The target is a DUF2007 domain-containing protein from Rhodospirillales, possibly a single domain of it: MEVLLISNDPIRLGFLLLFLRGEGFEPVVFDAHMAVLEGSAGAIQRRLAVPLDQAASARRALAAAGEL

The starting binder is a 126-residue nanobody (VHH): QVQLVESGGGLVQAGGSLRLSCAASGNDSRLNIMGWYRQTPGSQRELVATIIRYKDRPAGNTNYVDSVKGRFTISGDNAKNTVYLQMSSLKPEDTAVYYCNLRYYSSSSGSEYSYWGQGTQVTVSS

Predicted complex (target, then binder):
Amino acid sequence: MEVLLISNDPIRLGFLLLFLRGEGFEPVVFDAHMAVLEGSAGAIQRRLAVPLDQAASARRALAAAGEL
Amino acid sequence: QVQLVESGGGLVQAGGSLRLSCAASGNDSRLNIMGWYRQTPGSQRELVATIIRYKDRPAGNTNYVDSVKGRFTISGDNAKNTVYLQMSSLKPEDTAVYYCNLRYYSSSSGSEYSYWGQGTQVTVSS
Repeated sequence: MEVLLISNDPIRLGFLLLFLRGEGFEPVVFDAHMAVLEGSAGAIQRRLAVPLDQAASARRALAAAGEL
Repeated sequence: QVQLVESGGGLVQAGGSLRLSCAASGNDSRLNIMGWYRQTPGSQRELVATIIRYKDRPAGNTNYVDSVKGRFTISGDNAKNTVYLQMSSLKPEDTAVYYCNLRYYSSSSGSEYSYWGQGTQVTVSS
């Protein structure tokens, strides 16, 4: 898996999952390990990732959408 | 405020064709997903087709529910801020009110927005 971006906004991530699936990618969201270490308020950072062979195309789609 | 106006519904014989239009106004998002949904009385709205739209480049992928694949085509015209649903080989089970939907995420508000049109009736007689 290749990480495309990190966000603590679950609404944004939910929409980006819908968008990337709609474009034919296989995105996943998982916790960033740094949030576990710090425990800070709003600190649950999540990673939006795709398979390595999709990463270049997915970054271009996100950039076209104004998300990168 | 986004507004959506559907048109093109009507009565058609089975095997016939119709083209629905959805004109969008007030949308300035860089990325949105538009789609057509349909509803019969007593049922939930069901997805028919979606299209990914970008403000300043050609549309992205289209997606369809299995029951309409090969018969329906969703497309967009960015210059007119309009999406279309070309329906062919219509069947009586396609009879429904068809609704246009537009959804996008706004980083300035931290919110997702979803807008619906008023709907247009499609009736397919046997």

The site is largely helical. One target helix presents Ile11, Arg12, Phe15, Leu18, Phe19, Gly22 and Glu23, with Asp9 in the loop before it, and a helix near the C-terminus adds Ala64 and Ala65. The nanobody meets this surface with all three CDRs and with framework residues Asn61 and Asn63. Numbering is sequential along each chain, with no antibody scheme applied.

Every structure here, and every gain, loss or tie, is a computational estimate and not a measurement. Each candidate is built on the best design so far, the incumbent, and compared with it.

We begin with R30G/L31R in CDR1. The binder's Arg30 only grazes the target from Ala63 to Gly66, while Leu31 nestles against target Phe15, Phe19 and Ala65. Predicted recognition of the target is much poorer, and no reliable bound arrangement emerges. A charged guanidinium would be ill suited to that oily pocket, though glycine may also loosen the loop.

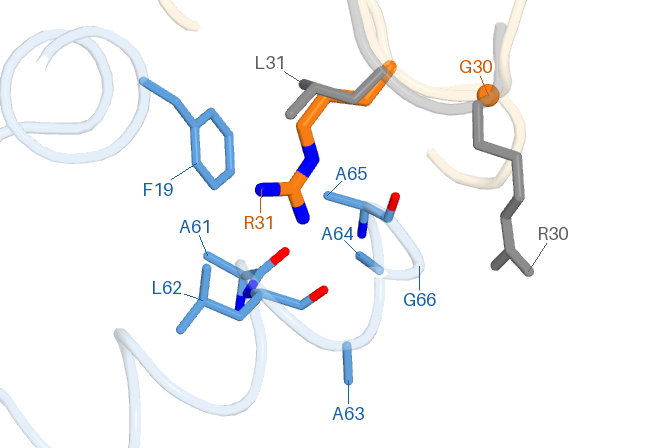
R30G/L31R laid onto the incumbent's pose near target Phe19 and Ala61 to Gly66, with old side chains gray, new ones orange and target residues blue. Dashes in these pictures mark polar contacts in a single prediction; some don't hold up in repeat predictions, and the text doesn't count them.

D28N changes a CDR1 aspartate that makes no lasting contact with the target. Computed affinity stands about level with the incumbent's, and the substitution is not kept. Asn28 also stays clear of the target, which probably explains why losing the charge matters so little.

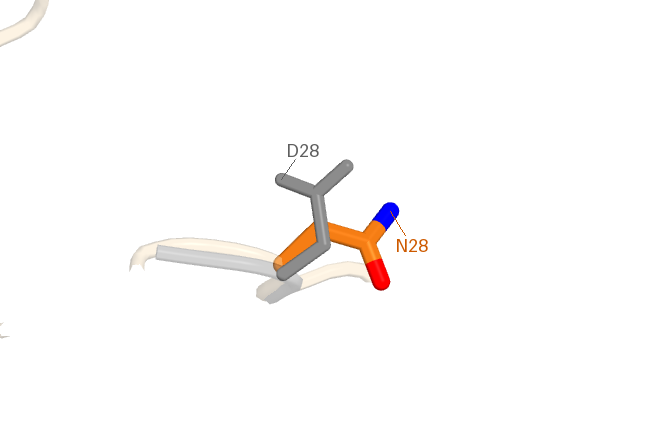
D28N, with no target residue close enough to be drawn.

Y104P replaces a CDR3 tyrosine that just brushes target Phe15. In the prediction it strongly disfavors complex formation, and the nanobody finds no convincing placement. So light a contact hardly explains this. Proline restricts the backbone and removes an amide hydrogen, so it may distort the loop that presents the neighboring Tyr105.

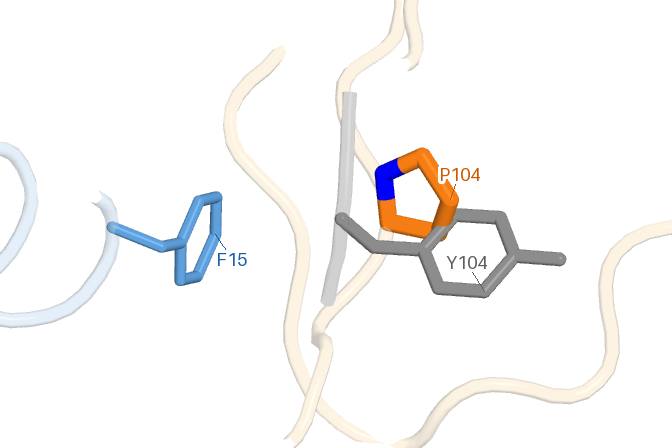
Y104P laid onto the incumbent's pose, with target Phe15.

I52L alters the CDR2 isoleucine that rests on target Phe19, Gly22 and Glu23. Modelled binding shows a large loss, with no dependable complex to inspect. The two side chains are isomers of similar hydrophobicity, so shape is the likely issue: moving the branch point may spoil a close fit against the helix.

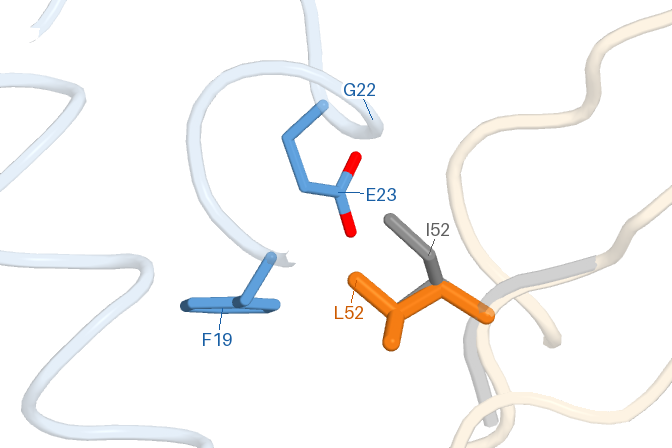
I52L laid onto the incumbent's pose, with target Phe19, Gly22 and Glu23.

R30Y/L31M changes both the binder's arginine that skims Ala63 to Gly66 and its leucine in the pocket formed by target Phe15, Phe19 and Ala65. The predicted outcome for engagement is a heavy loss, and the docking becomes uncertain. Methionine is chemically a reasonable stand-in for leucine, so a rigid ring crowding position 30 is the more obvious suspect, but this pair cannot separate the two.

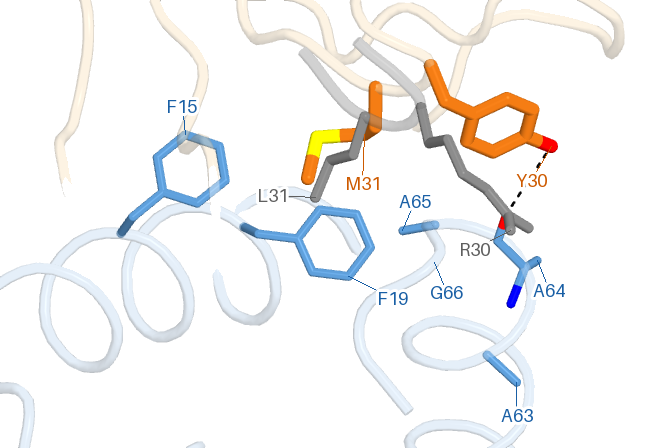
R30Y/L31M, with target Phe15, Phe19 and Ala63 to Gly66.

E112W puts an indole in place of the CDR3 glutamate that lies against target Phe15. Judged against the incumbent, the predicted hold is far looser, and no trustworthy pose remains. One might expect an aromatic ring to suit a phenylalanine, but binder Leu31, Ile33 and Tyr105 already surround Phe15, and there may be no room for tryptophan.

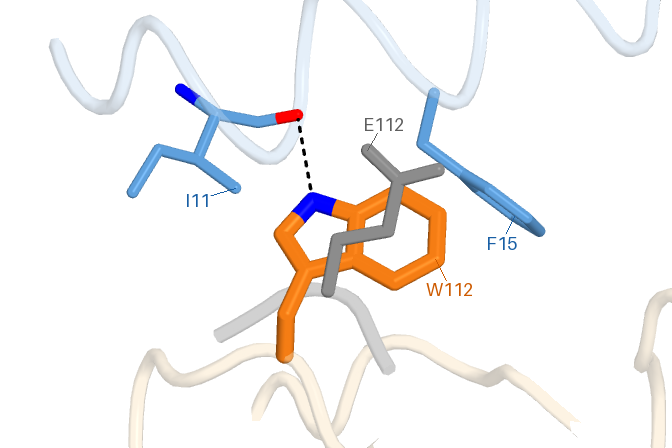
E112W, with target Ile11 and Phe15.

L31K changes only the leucine that contacts target Phe15, Phe19 and Ala65. Computed recognition is much poorer, and the model does not settle on a binding mode. Here the loss belongs to position 31 alone. Lysine's methylenes could lie along the rings, but its ammonium group would probably lose water without gaining a polar partner.

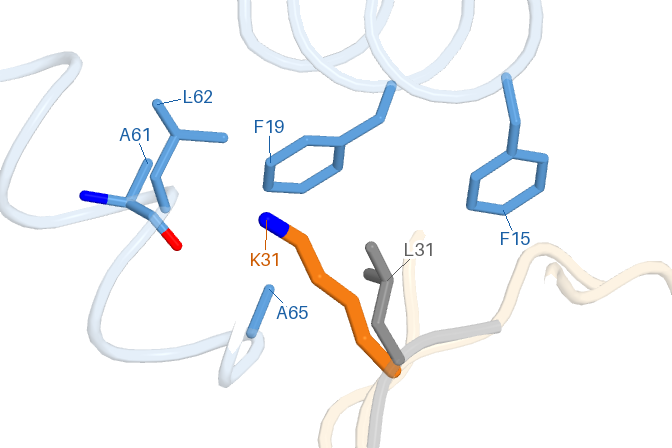
L31K laid onto the incumbent's pose, with target Phe15, Phe19, Ala61, Leu62 and Ala65.

L31G/Y105Q removes that leucine's side chain and also replaces CDR3 Tyr105, which hydrogen-bonds to target Asp9 and lies against Ile11, Arg12 and Phe15. Predicted affinity stands far below the incumbent's, without a credible bound structure. Glycine would leave the pocket empty, and glutamine lacks the ring's broad face. Either could be enough, since both residues being replaced help cover Phe15.

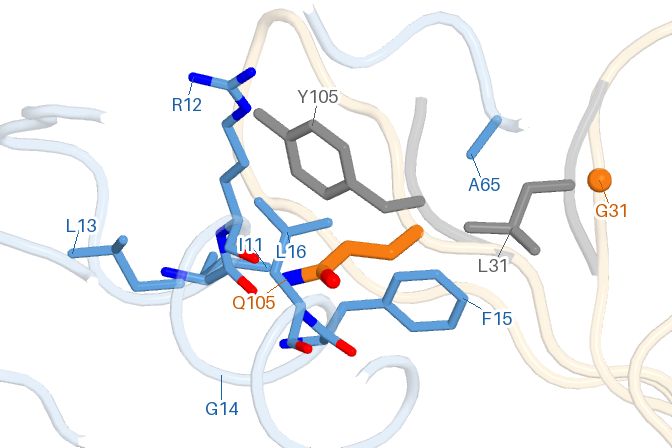
L31G/Y105Q laid onto the incumbent's pose, with target Ile11 to Leu16 and Ala65.

L31H/Y104F swaps the leucine among target Phe15, Phe19 and Ala65 for histidine, and takes the hydroxyl off the tyrosine at the edge of Phe15. The pair is predicted to disfavor complex formation strongly, leaving the interface undefined. A polar imidazole in an apolar pocket looks more disruptive than a lost hydroxyl at the periphery, although this candidate does not isolate either.

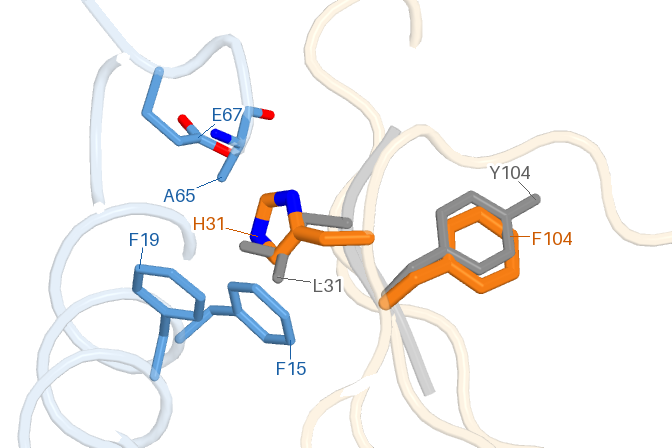
L31H/Y104F, with target Phe15, Phe19, Ala65 and Glu67.

Y104H/Y105W exchanges both adjacent CDR3 tyrosines, the first lightly touching target Phe15 and the second engaging Asp9, Ile11, Arg12 and Phe15. The result for modelled binding is a large loss, with no secure placement. Tryptophan is aromatic, but it is wider than tyrosine and holds its hydrogen-bond donor elsewhere, so it may miss Asp9. His104 could share the blame.

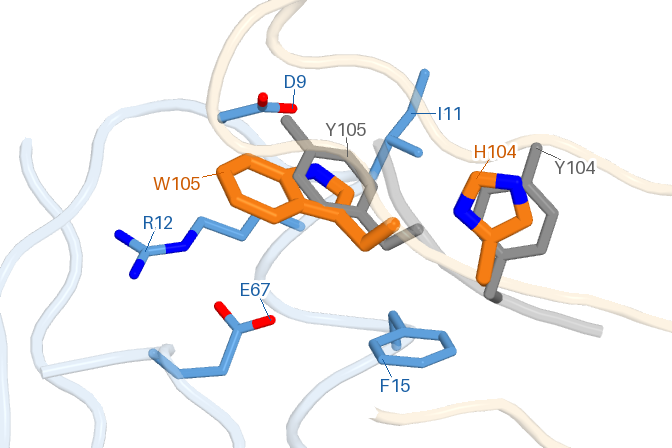
Y104H/Y105W, with target Asp9, Ile11, Arg12, Phe15 and Glu67.

Y105R is a single substitution at the tyrosine that bonds to target Asp9 and covers Ile11, Arg12 and Phe15. The computed outcome for engagement is a severe loss, and the pose is again unreliable. Arginine could in principle pair with Asp9, but it would also bring a positive charge beside target Arg12 and give up the aromatic packing.

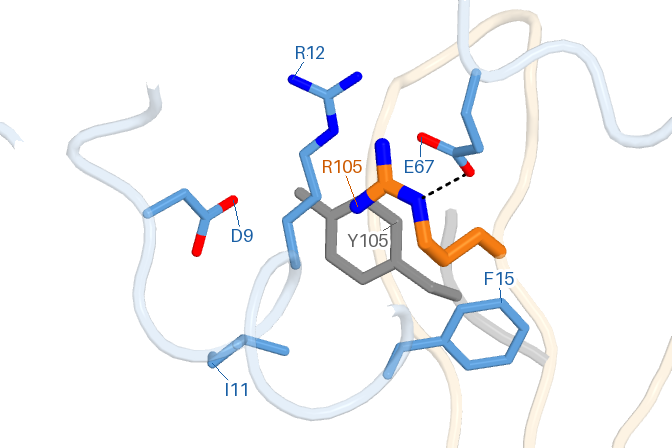
Y105R, with target Asp9, Ile11, Arg12, Phe15 and Glu67.

I33L changes the CDR1 isoleucine that sits against target Phe15 and Leu18. The predicted hold is far looser than the incumbent's. This time the modelled contacts can be read: Leu33 keeps Leu18 but loses Phe15. Shifting the branch outward apparently withdraws the part of the side chain that met the ring.

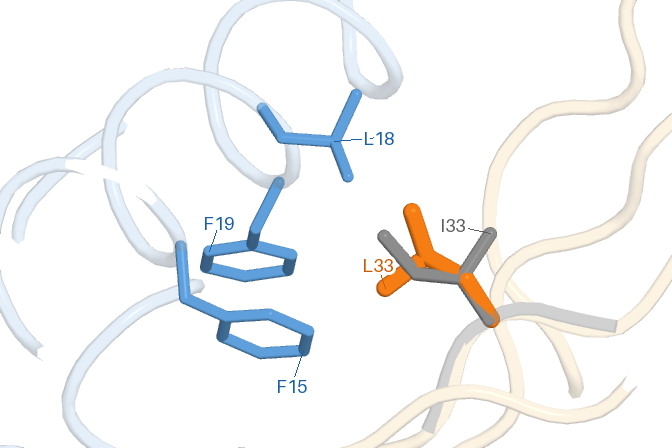
I33L, with target Phe15, Leu18 and Phe19.

L31M/R103K combines a change at the leucine contacting target Phe15, Phe19 and Ala65 with one at the CDR3 arginine lying on target Leu18. Predicted recognition is better, and this candidate becomes the incumbent. Met31 keeps the leucine's partners, Lys103 only skims Phe15 and Leu18, and binder Ile33 now reaches Phe19 as well. A flexible methionine and a slimmer basic residue may let the hydrophobic center settle more closely, though neither can be credited alone. Since methionine can be accommodated, the earlier R30Y/L31M loss points more toward Tyr30.

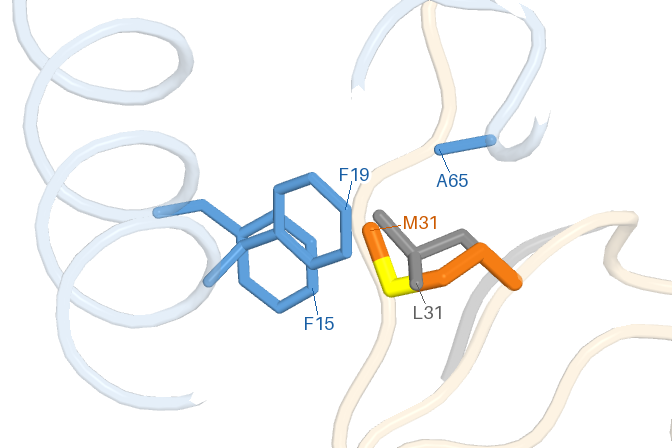
The L31M substitution, with target Phe15, Phe19 and Ala65.

On this new background, I52V shortens the isoleucine that meets target Phe19, Gly22 and Glu23. Computed affinity falls far below the incumbent's, and no well-defined complex forms. Valine keeps the β-branch but lacks a carbon, whereas leucine kept the size and moved the branch. Together they suggest that this spot needs both the reach and the shape of isoleucine.

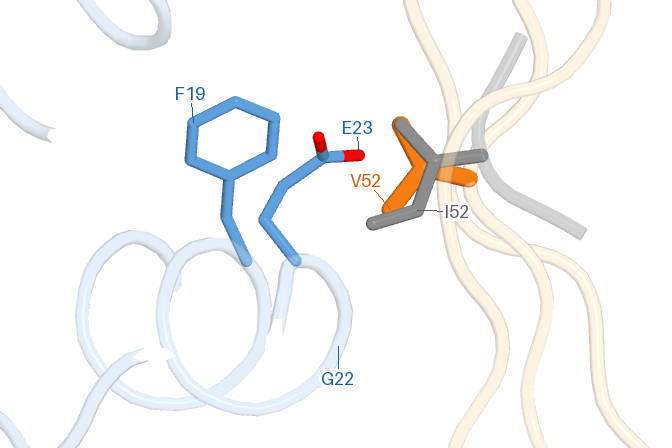
I52V, with target Phe19, Gly22 and Glu23.

Y105H puts a smaller ring in place of the tyrosine spanning target Asp9, Ile11, Arg12 and Phe15. It is predicted to disfavor complex formation greatly, and the model offers no firm docking. Histidine can donate a hydrogen bond but is probably too short to reach Asp9 while covering the helix. Every replacement tried here is consistent with a need for tyrosine's particular geometry.

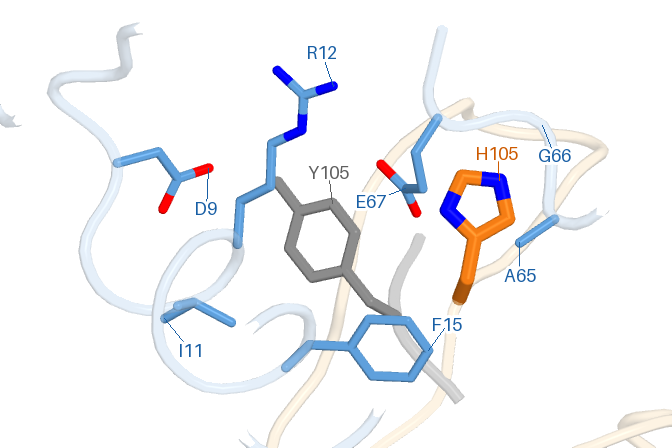
Y105H, with target Asp9, Ile11, Arg12, Phe15 and Ala65 to Glu67.

Y54R replaces the CDR2 tyrosine that lies across target Phe19, Ala64 and Ala65 and hydrogen-bonds to Glu23. Modelled binding suffers a large loss, with no believable pose. A salt bridge to Glu23 is conceivable, but a flexible, charged chain is probably a poor substitute for a ring that bridges apolar surfaces on two helices.

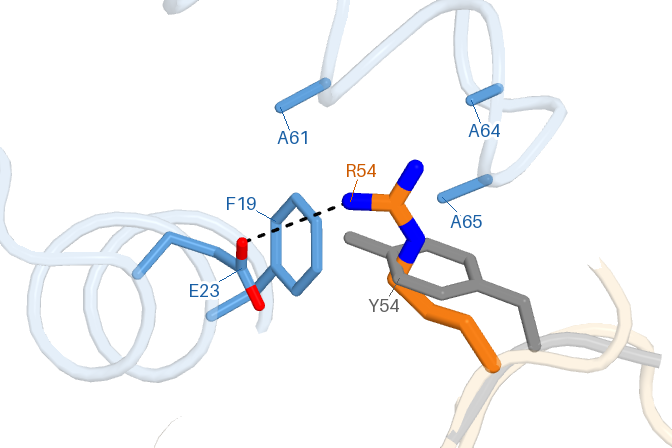
Y54R, with target Phe19, Glu23, Ala61, Ala64 and Ala65.

E112Q converts the glutamate against target Phe15 to its amide. The predicted outcome for engagement is an improvement, and the substitution joins L31M/R103K in the incumbent. Gln112 still lies on Phe15, so the contacts do not explain the gain. A neutral group of nearly the same size should be cheaper to desolvate beside an aromatic ring, and it avoids the bulk that tryptophan brought.

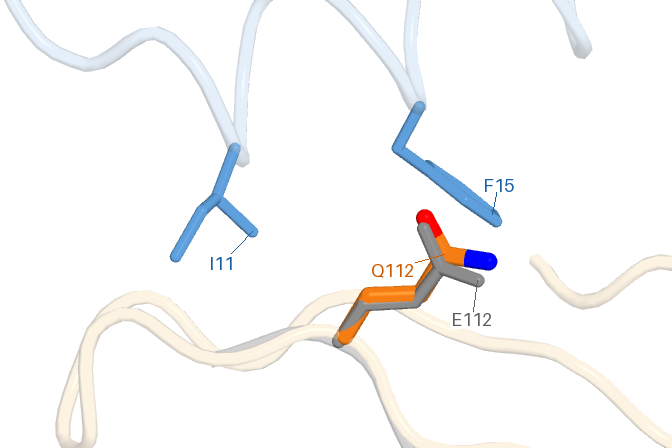
E112Q, with target Ile11 and Phe15.

Y104F, now on its own, removes the hydroxyl from the tyrosine that grazes target Phe15. The predicted hold is neither appreciably firmer nor looser, so the incumbent keeps Tyr104. Phe104 makes the same glancing contact, suggesting that the hydroxyl is dispensable. That makes His31 the likelier cause of the L31H/Y104F loss, although the backgrounds differ.

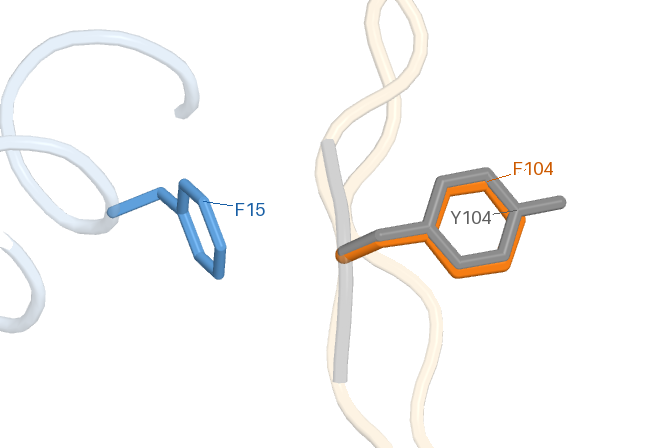
Y104F, with target Phe15.

The best design overall is L31M/R103K/E112Q, which is predicted to bind far better than the starting nanobody and has a confidently modelled interface: QVQLVESGGGLVQAGGSLRLSCAASGNDSRMNIMGWYRQTPGSQRELVATIIRYKDRPAGNTNYVDSVKGRFTISGDNAKNTVYLQMSSLKPEDTAVYYCNLKYYSSSSGSQYSYWGQGTQVTVSS

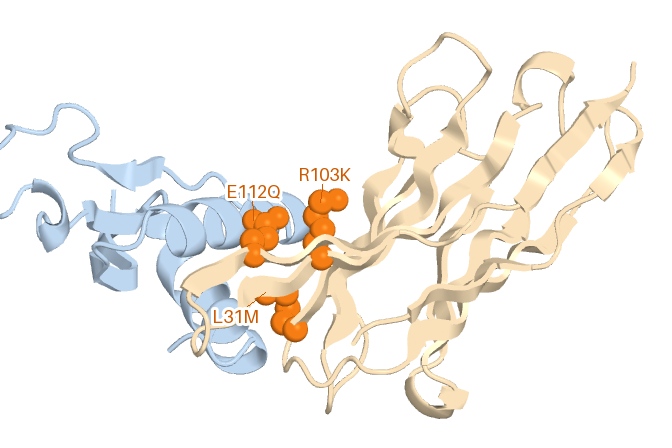
The whole final complex, with the target pale blue, the binder pale orange and the side chains that differ from the start as orange spheres.

What the predictions favor against this target is close-fitting, uncharged cover for its Phe15 and Phe19. Binder position 31 wants a flexible or branched apolar chain, methionine or leucine. Positions 33 and 52 favor isoleucine specifically, the first against target Phe15, Leu18 and Phe19, the second against Phe19, Gly22 and Glu23. Tyrosines at binder positions 54 and 105 flank this center, each combining ring packing with a hydrogen bond to a target acid, Glu23 and Asp9 respectively. Binder Asn61 and Asn63 add hydrogen bonds at target Glu23 and Gly22, and binder Arg57 rests on Ala64, though none of these was varied.

At the rim, the models prefer neutral glutamine at binder position 112, accept lysine at 103 in company with Met31, and are indifferent to asparagine at 28 or phenylalanine at 104. They argue against charged or polar residues at 31, great bulk at 112, proline at 104, and trading either anchoring tyrosine for arginine in pursuit of a salt bridge. Even a swap of isoleucine for leucine or valine can bring a large predicted loss, so the shape of a side chain appears to matter here as much as its chemical class.